Mutating a minibinder against a cupin domain

The starting design is a helical, 79-residue minibinder that lies against a cupin type-2 domain-containing protein from Alteromonadales. All structures and binding effects here are predictions, not measurements.

Starting design: VLEELKEEVREDLREAIRPLVGMPYPELSDEEIKEYLRSEYPDKVKKLSDEELQELIEFYKDQRKYWIEKFREEYRRRQ

Target: MKISTLLLASSVLSASSFATKASLESQITPAPGMGVFANYNEHITNTPFLLNLDSQPKEQMGPYLSRQYFHGTQSTFVKWVAKKGGKVPLHKHPNEQVTWIISGEAKVFSGGKQYLMKAGDMMVIPANVPHEFHFTQDTVDIDFFAPVRQDWIDGTANYIVQK

Backbone model:
């Protein structure tokens, strides 16, 4: 009984301590942007949360682009700050993207067409439709994604700052 | 015209990919690339024969893959 109970508790503690320690005990300390938690799919909550986008870590993506982002429970929100001449090369992803130009100007290729987006414009880029952005002025661009950008959560999109 | 376009494609891809090596780059179809090339270089691409355009599409795919791999390798060496 003691050995079997200890092995069962040890087995639960070993699996619990690895996964539970990462999931449950780390939840004691509130963190900004609950969407950055690796276990968001495991512990989807009905509880609202508050964050400030300008308080999120700023990632410099070479000389022309920076981003700040957070993950909600079912979506991702990013603020891009682009210098004139910045380009996001042709790519696609399984998320629907809604782009909102807050200020500035971008040429956008998507769906076989070119678009000129100015401040106030919003564009829906459906899932898996290729797109390229070329910022023709200094631009602030907010993108919304659904579902969550899982590739950003998994850390597979590590960018470097060029010297 | 074809060789001039190849050089433009090579340089444009290199400059755009270098700061964004961690971005996911799923494979693009020939048709997706063709639509892009026609839109990006309209005056030059319309001068190409169908065979030349297909060669440019293949060159684009090769260069895209090359720059992604090259800059990701450089990034890993700095780790």
């Amino acid at each position: 009984m003691k050995i079997s109970t200890l092995l069962l508790a040890s087995s639960v503690l070993s699996a619990s301590s690895f996964a539970t320690k990462a999931s449950l005990e780390s939840q004691i300390t509130p963190a900004p942007g609950m969407g950055v938690f690796a276990n968001y799919n495991e512990h989807i909550t009905n509880t609202p949360f508050l964050l400030n986008l300008d308080s999120q870590p700023k990632e410099q993506m070479g000389p022309y682009l920076s981003r700040q982002y957070f993950h909600g429970t079912q979506s991702t929100f990013v603020k891009w700050v682009a210098k004139k001449g910045g380009k996001v090369p042709l790519h696609k992803h399984p998320n629907e993207q809604v782009t909102w130009i807050i200020s500035g100007e971008a040429k956008v290729f998507s769906g076989g067409k070119q678009y000129l987006m100015k401040a106030g414009d919003m564009m829906v880029i459906p899932a898996n439709v290729p797109h390229e952005f070329h910022f023709t002025q200094d631009t602030v661009d907010i993108d919304f994604f659904a579902p969550v950008r899982q590739d950003w959560i998994d850390g597979t999109a590590n960018y470097i700052v060029q010297k | 015209v074809l060789e001039e376009l190849k050089e433009e494609v090579r340089e444009d891809l290199r400059e755009a990919i270098r700061p964004l090596v961690g971005m996911p780059y799923p494979e693009l179809s020939d048709e997706e690339i063709k639509e892009y090339l026609r839109s990006e270089y309209p005056d030059k691409v319309k001068k190409l024969s169908d065979e030349e355009l297909q060669e440019l599409i293949e060159f684009y795919k090769d260069q895209r893959k090359y720059w992604i791999e090259k800059f990701r390798e450089e990034y890993r060496r700095r780790q």

The binder's first helix and following loop cover target residues 87–92. Its second helix reaches target Phe109 and Glu132, and its fourth meets the target's tail. Each candidate is made from, and compared with, the template, meaning the best design so far. Mutations always refer to the binder.

1. Loop residue Pro24 grazes target Asp151, while Tyr75 in helix 4 rests against target Asn158, Tyr159 and Ile160. What do P24N and Y75R do together? Result: The candidate ranks better and becomes the template. Asn24 settles against Asp151, and Arg75 hydrogen-bonds to Tyr159. Either contact could contribute.

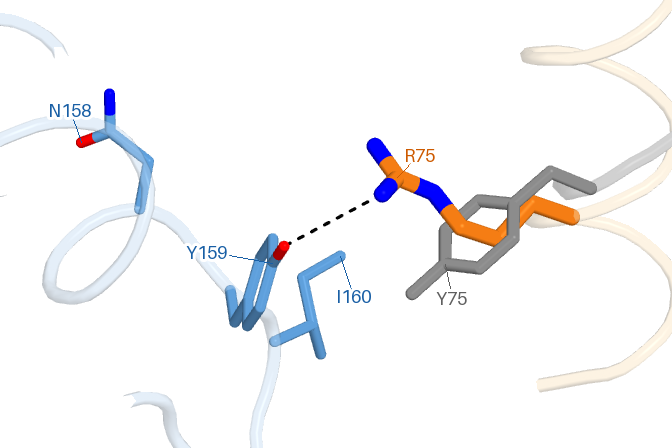
Y75R beside target Asn158, Tyr159 and Ile160, with the old side chain gray, the new orange and the target blue. Throughout, dashed lines are the polar contacts of just the one model drawn; some don't hold up in repeat predictions, and the text doesn't count them.

2. Glu35 in helix 2 lies against target Gly112. How does E35L fare? Result: It underperforms badly in silico and cannot be placed reliably on the target. This spot may suit a polar side chain better than a greasy one.

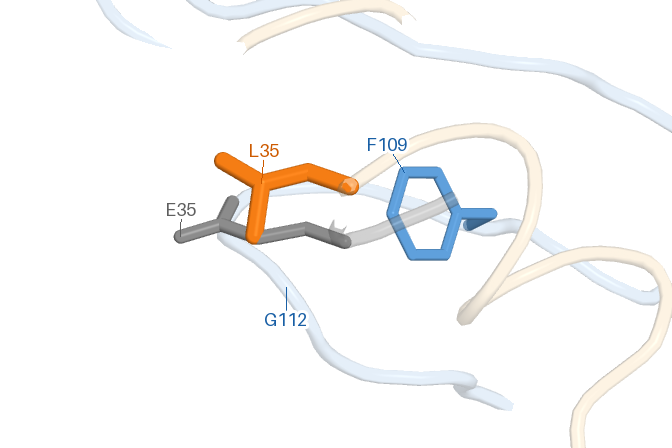
E35L overlaid on the earlier pose, near target Phe109 and Gly112.

3. What if the same Glu35, beside target Gly112, undergoes E35N? Result: The ranking is essentially unchanged, and the template stays. Asn35 skims target Phe109, and the binder shifts, exchanging helix 1 contacts. Negative charge appears dispensable here.

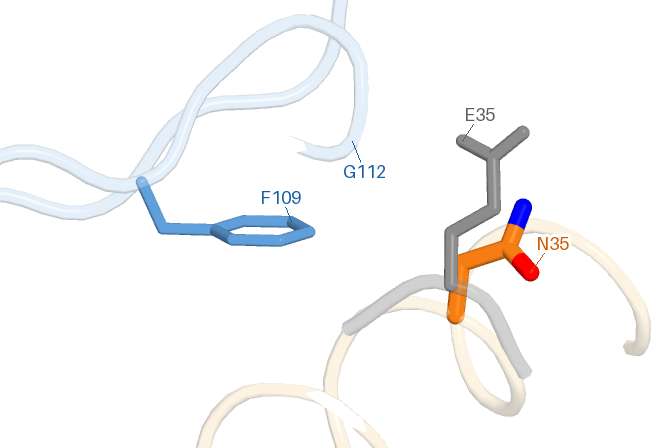
E35N with target Phe109 and Gly112.

4. Tyr36 in helix 2 contacts target Leu90 and Phe109 and hydrogen-bonds to target Glu132. What follows from Y36L? Result: A large predicted loss. Leucine touches the same residues but cannot form the hydrogen bond, suggesting that hydrophobic contact alone is insufficient.

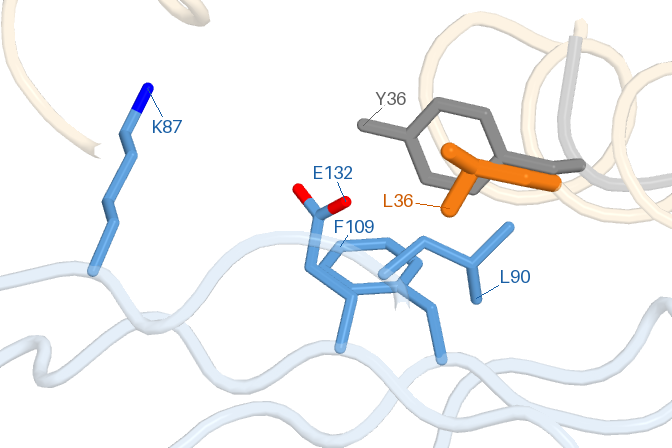
Y36L with target Leu90, Phe109 and Glu132.

5. In helix 2, Glu32 forms a salt bridge with target Lys92, and Ser39 hydrogen-bonds to target Gln114; in helix 4, Arg64 brushes target Leu90 and His91. How do E32M, S39T and R64K compare? Result: The candidate ranks far worse, with no dependable placement. Methionine cannot make the salt bridge, a plausible cause, though the other mutations may matter too.

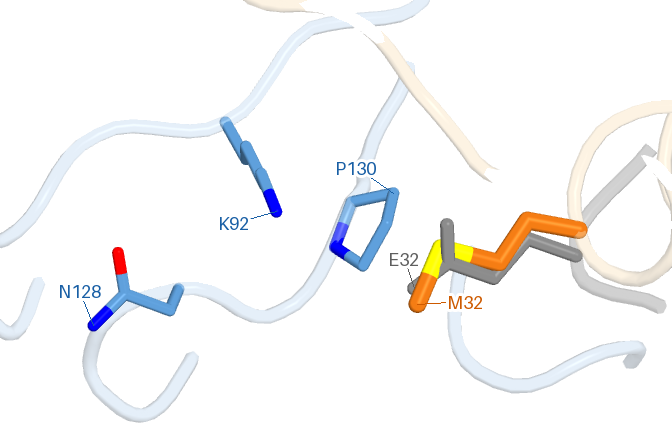
E32M near target Lys92, Asn128 and Pro130.

6. Tyr36 still sits among target Leu90, Phe109 and Glu132. What about Y36H? Result: Histidine comes out ahead in the prediction and is carried forward. It keeps those contacts and the Glu132 hydrogen bond, so a smaller polar ring may fit better. Binder Asp12 also gains a salt bridge with target Lys87, while binder Ser39 loses its bond to target Gln114.

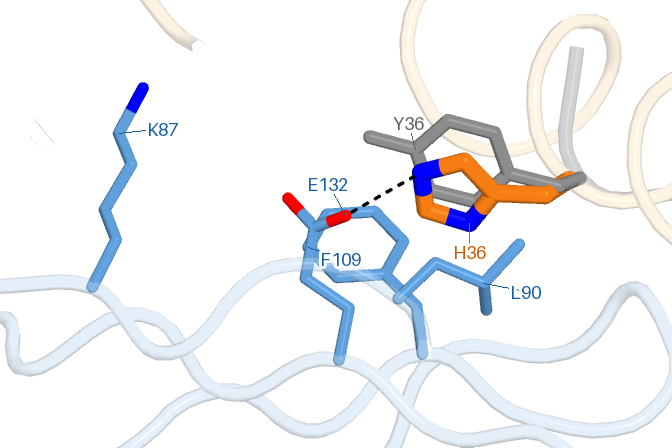
Y36H with target Lys87, Leu90, Phe109 and Glu132.

7. In the loop, Tyr25 has no lasting contact and Pro26 leans on target Lys92; His36 bonds to target Glu132. What happens with Y25L, P26R and H36D? Result: They are predicted to diminish binding sharply, and the placement is uncertain. Asp36 could repel Glu132, and Arg26 could repel Lys92, but neither effect is isolated.

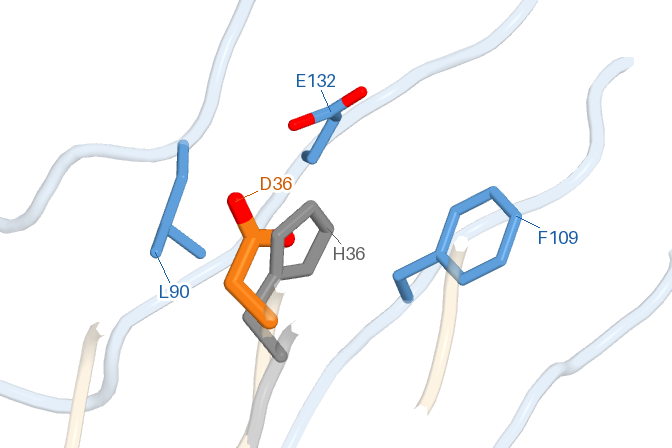
H36D overlaid on the earlier pose, near target Leu90, Phe109 and Glu132.

8. Gly22, ending helix 1, hardly reaches target Asp151; Tyr25 lacks a stable partner, and Pro26 meets target Lys92. How do G22Y, Y25S and P26Q perform? Result: The candidate outperforms the template in silico and replaces it. Tyr22 lies against target Glu59 and Met61, hydrogen-bonding to the target's Gln60 backbone and, through its own backbone, to target Arg67. Ser25 bonds to the Lys92 backbone. Gln26 pairs backbone to backbone with Lys92 and bonds to target Asn128. Replacing proline frees a backbone NH, which may help, but credit belongs to the set.

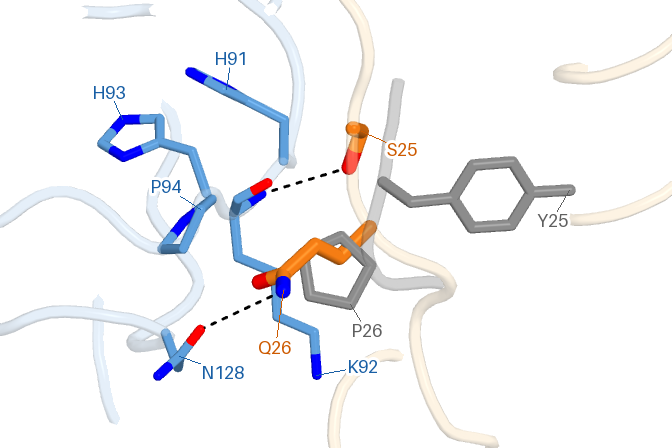
P26Q and Y25S with target His91, Lys92, His93, Pro94 and Asn128.

9. Ser25 bonds to the backbone of target Lys92, and His36 to target Glu132. What is the effect of S25E with H36R? Result: The pair falls far behind in the prediction, without a reliable binding position. Arginine might complement Glu132 yet be too long for the site; replacing the small serine could be equally responsible.

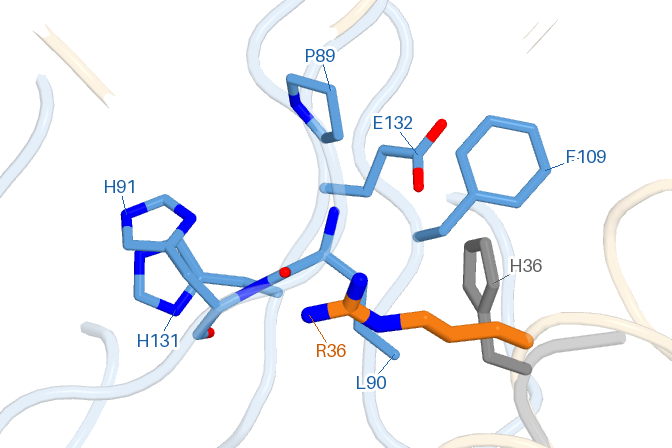
H36R overlaid on the earlier pose, near target Leu90, Phe109 and Glu132.

10. Val21 in helix 1 has no steady partner, His36 bonds to target Glu132, and Arg75 now forms a salt bridge with target Glu59. Where do V21P, H36Y and R75F rank? Result: Far worse. Tyr36 retains the hydrogen bond, but Phe75 trades the salt bridge for contact with target Tyr159, and the binder moves. Pro21, still without a partner, may strain the helix. Reversing Y36H probably adds to the cost.

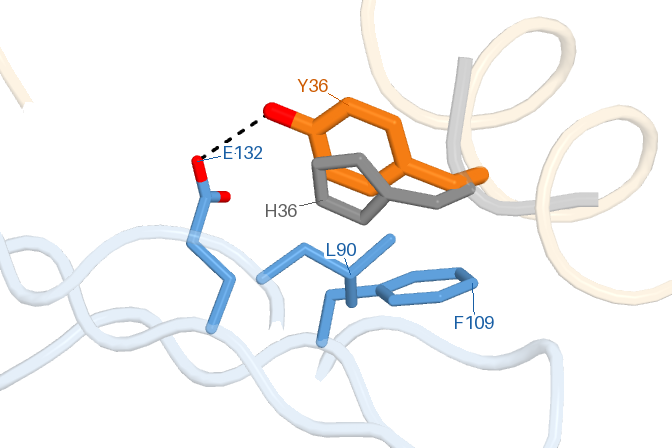
H36Y with target Leu90, Phe109 and Glu132.

11. Loop residue Met23 touches target Trp80, Gln26 bonds to target Lys92 and Asn128, and Arg72 in helix 4 has no regular contact. What comes of M23D, Q26S and R72F? Result: The predicted loss is large. Asp23 forms a salt bridge with target Arg149 but sits near the like-charged target Asp151. Ser26 only grazes Lys92, Phe72 finds no partner, and the binder shifts. Weaker loop anchoring is a likely explanation.

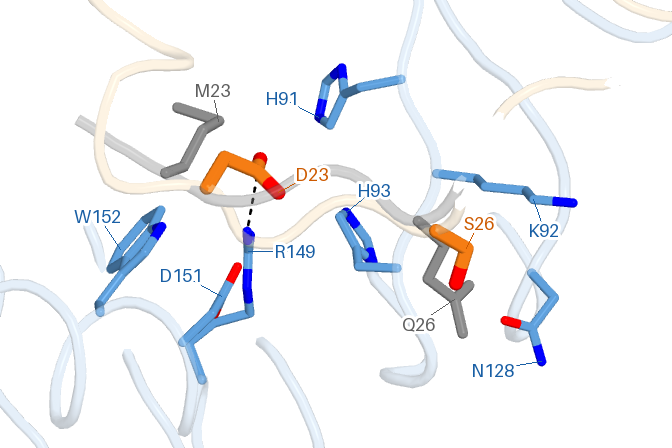
M23D and Q26S with target Lys92, Asn128, Arg149 and Asp151.

12. In helix 1, Asp12 skims target Lys87, Pro19 meets target Leu65, and Leu20 contacts target Pro89 and His91. How do D12N, P19G and L20M fare? Result: They underperform by a wide margin in silico. Asn12 remains peripheral, Gly19 makes only faint contacts, and Met20 reaches target Met61, Leu65, Val88 and Pro89. The binder repositions, parting its Tyr22 from target Glu59. Flexible glycine may loosen this segment.

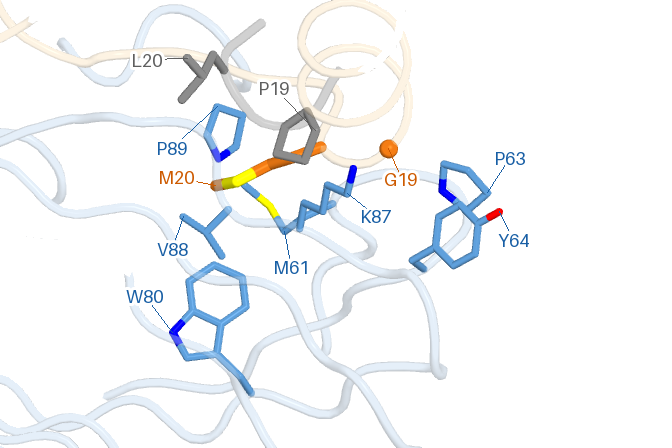
L20M and P19G near target Met61, Tyr64, Val88 and Pro89, with the old binder overlaid on the new pose.

13. Ala16 in helix 1 touches target Lys87, and the backbone of loop residue Glu27 bonds to target Lys92. What do A16N and E27P change? Result: The ranking holds about level, so neither is kept. Both contacts survive, and Pro27 also meets target Gln162. A bond made through the backbone carbonyl would not need glutamate's side chain.

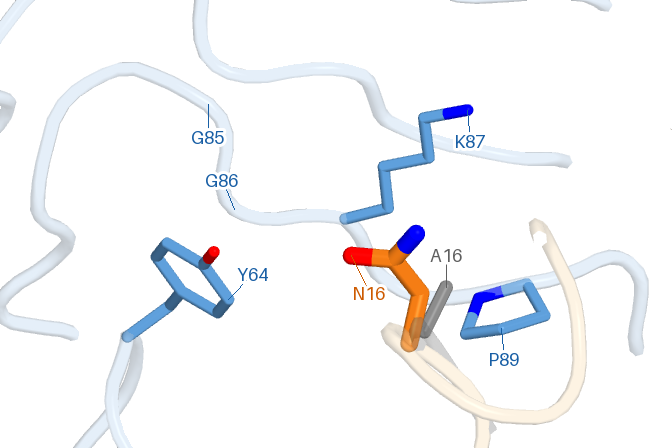
A16N with target Tyr64, Lys87 and Pro89.

14. Ala16 touches target Lys87, while Glu32 and Arg75 form salt bridges with target Lys92 and Glu59, respectively. What is predicted for A16I, E32Q and R75K? Result: Much weaker binding is predicted, with no trustworthy placement. Glutamine lacks the charge that pairs with Lys92, though bulkier Ile16 or shorter Lys75 could also be responsible.

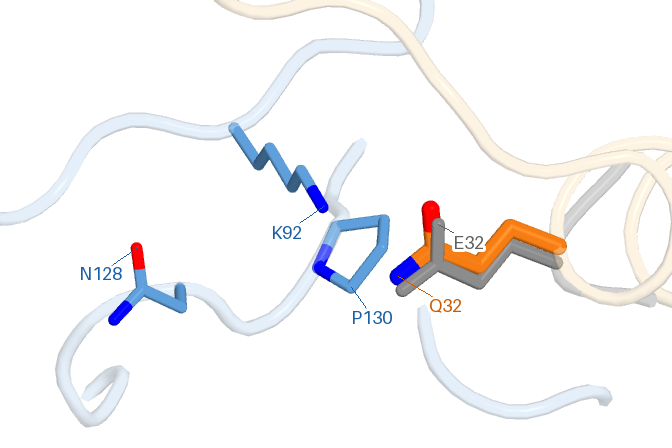
E32Q near target Lys92, Asn128 and Pro130.

15. Ala16 meets target Lys87, Glu32 pairs with target Lys92, and Glu35 lies along target Gly111 and Gly112. How about A16I, E32D and E35Q? Result: The candidate ranks far worse, although Asp32 preserves the salt bridge. Ile16 adds contact with target Pro89, Gln35 only brushes the glycines, and binder Tyr22 loses its bond to target Gln60. Keeping the charge at 32 is not enough here, and no single cause stands out.

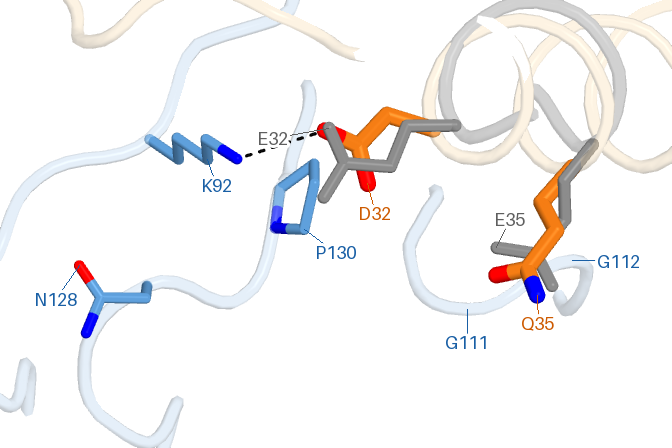
E32D and E35Q with target Lys92, Gly111, Gly112 and Pro130.

16. Asp12 hardly touches target Lys87; Glu40 in helix 2 contacts target Phe109 and His134, close to the like-charged target Glu132. What do D12F and E40K bring? Result: No clear predicted change, and the template stands. Phe12 spreads over target Lys87, Pro89, Glu132 and His134, and Lys40 forms a salt bridge with Glu132. Lost hydrogen bonds to target Tyr64 and Asp151 may offset these additions.

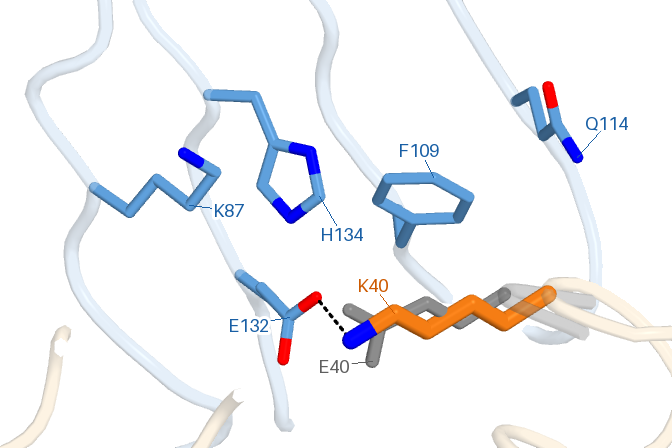
E40K with target Phe109, Glu132 and His134.

The best design is candidate 8, carrying G22Y, P24N, Y25S, P26Q, Y36H and Y75R. It ranks far better than the start, and its interface is predicted with confidence.

Final design: VLEELKEEVREDLREAIRPLVYMNSQELSDEEIKEHLRSEYPDKVKKLSDEELQELIEFYKDQRKYWIEKFREERRRRQ

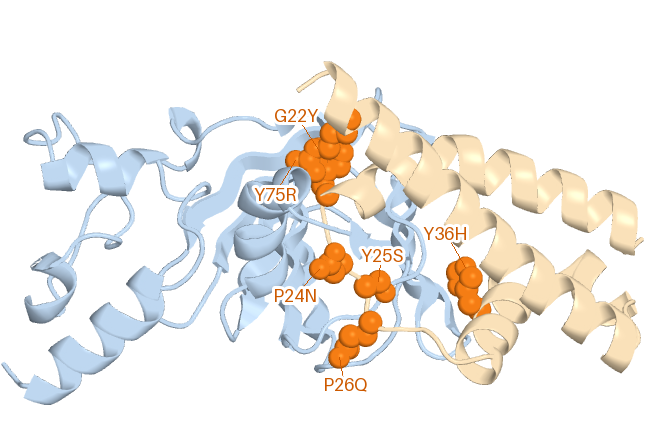
The final complex, with the target pale blue, the binder pale orange and mutated side chains as orange spheres.

The predictions favor a compact, hydrogen-bonding ring at binder position 36, facing target Leu90, Phe109 and Glu132: histidine ranks above tyrosine, and leucine far below. At binder position 35, glutamate and asparagine serve about equally, while leucine is best avoided.

Other preferences rest on grouped mutations and are less certain. The favored binder has aromatic Tyr22 against target Glu59 and Met61, with polar Asn24, Ser25 and Gln26 bonding to target Asp151, Lys92 and Asn128. It keeps nonpolar Pro19, Leu20 and Met23 against target Leu65, Pro89 and Trp80, respectively. Its Glu32 complements target Lys92, and its Arg75 complements target Glu59. Every candidate that replaces Glu32, puts aspartate or arginine at 36, or puts isoleucine at 16 ranks far worse, so these are changes to approach cautiously.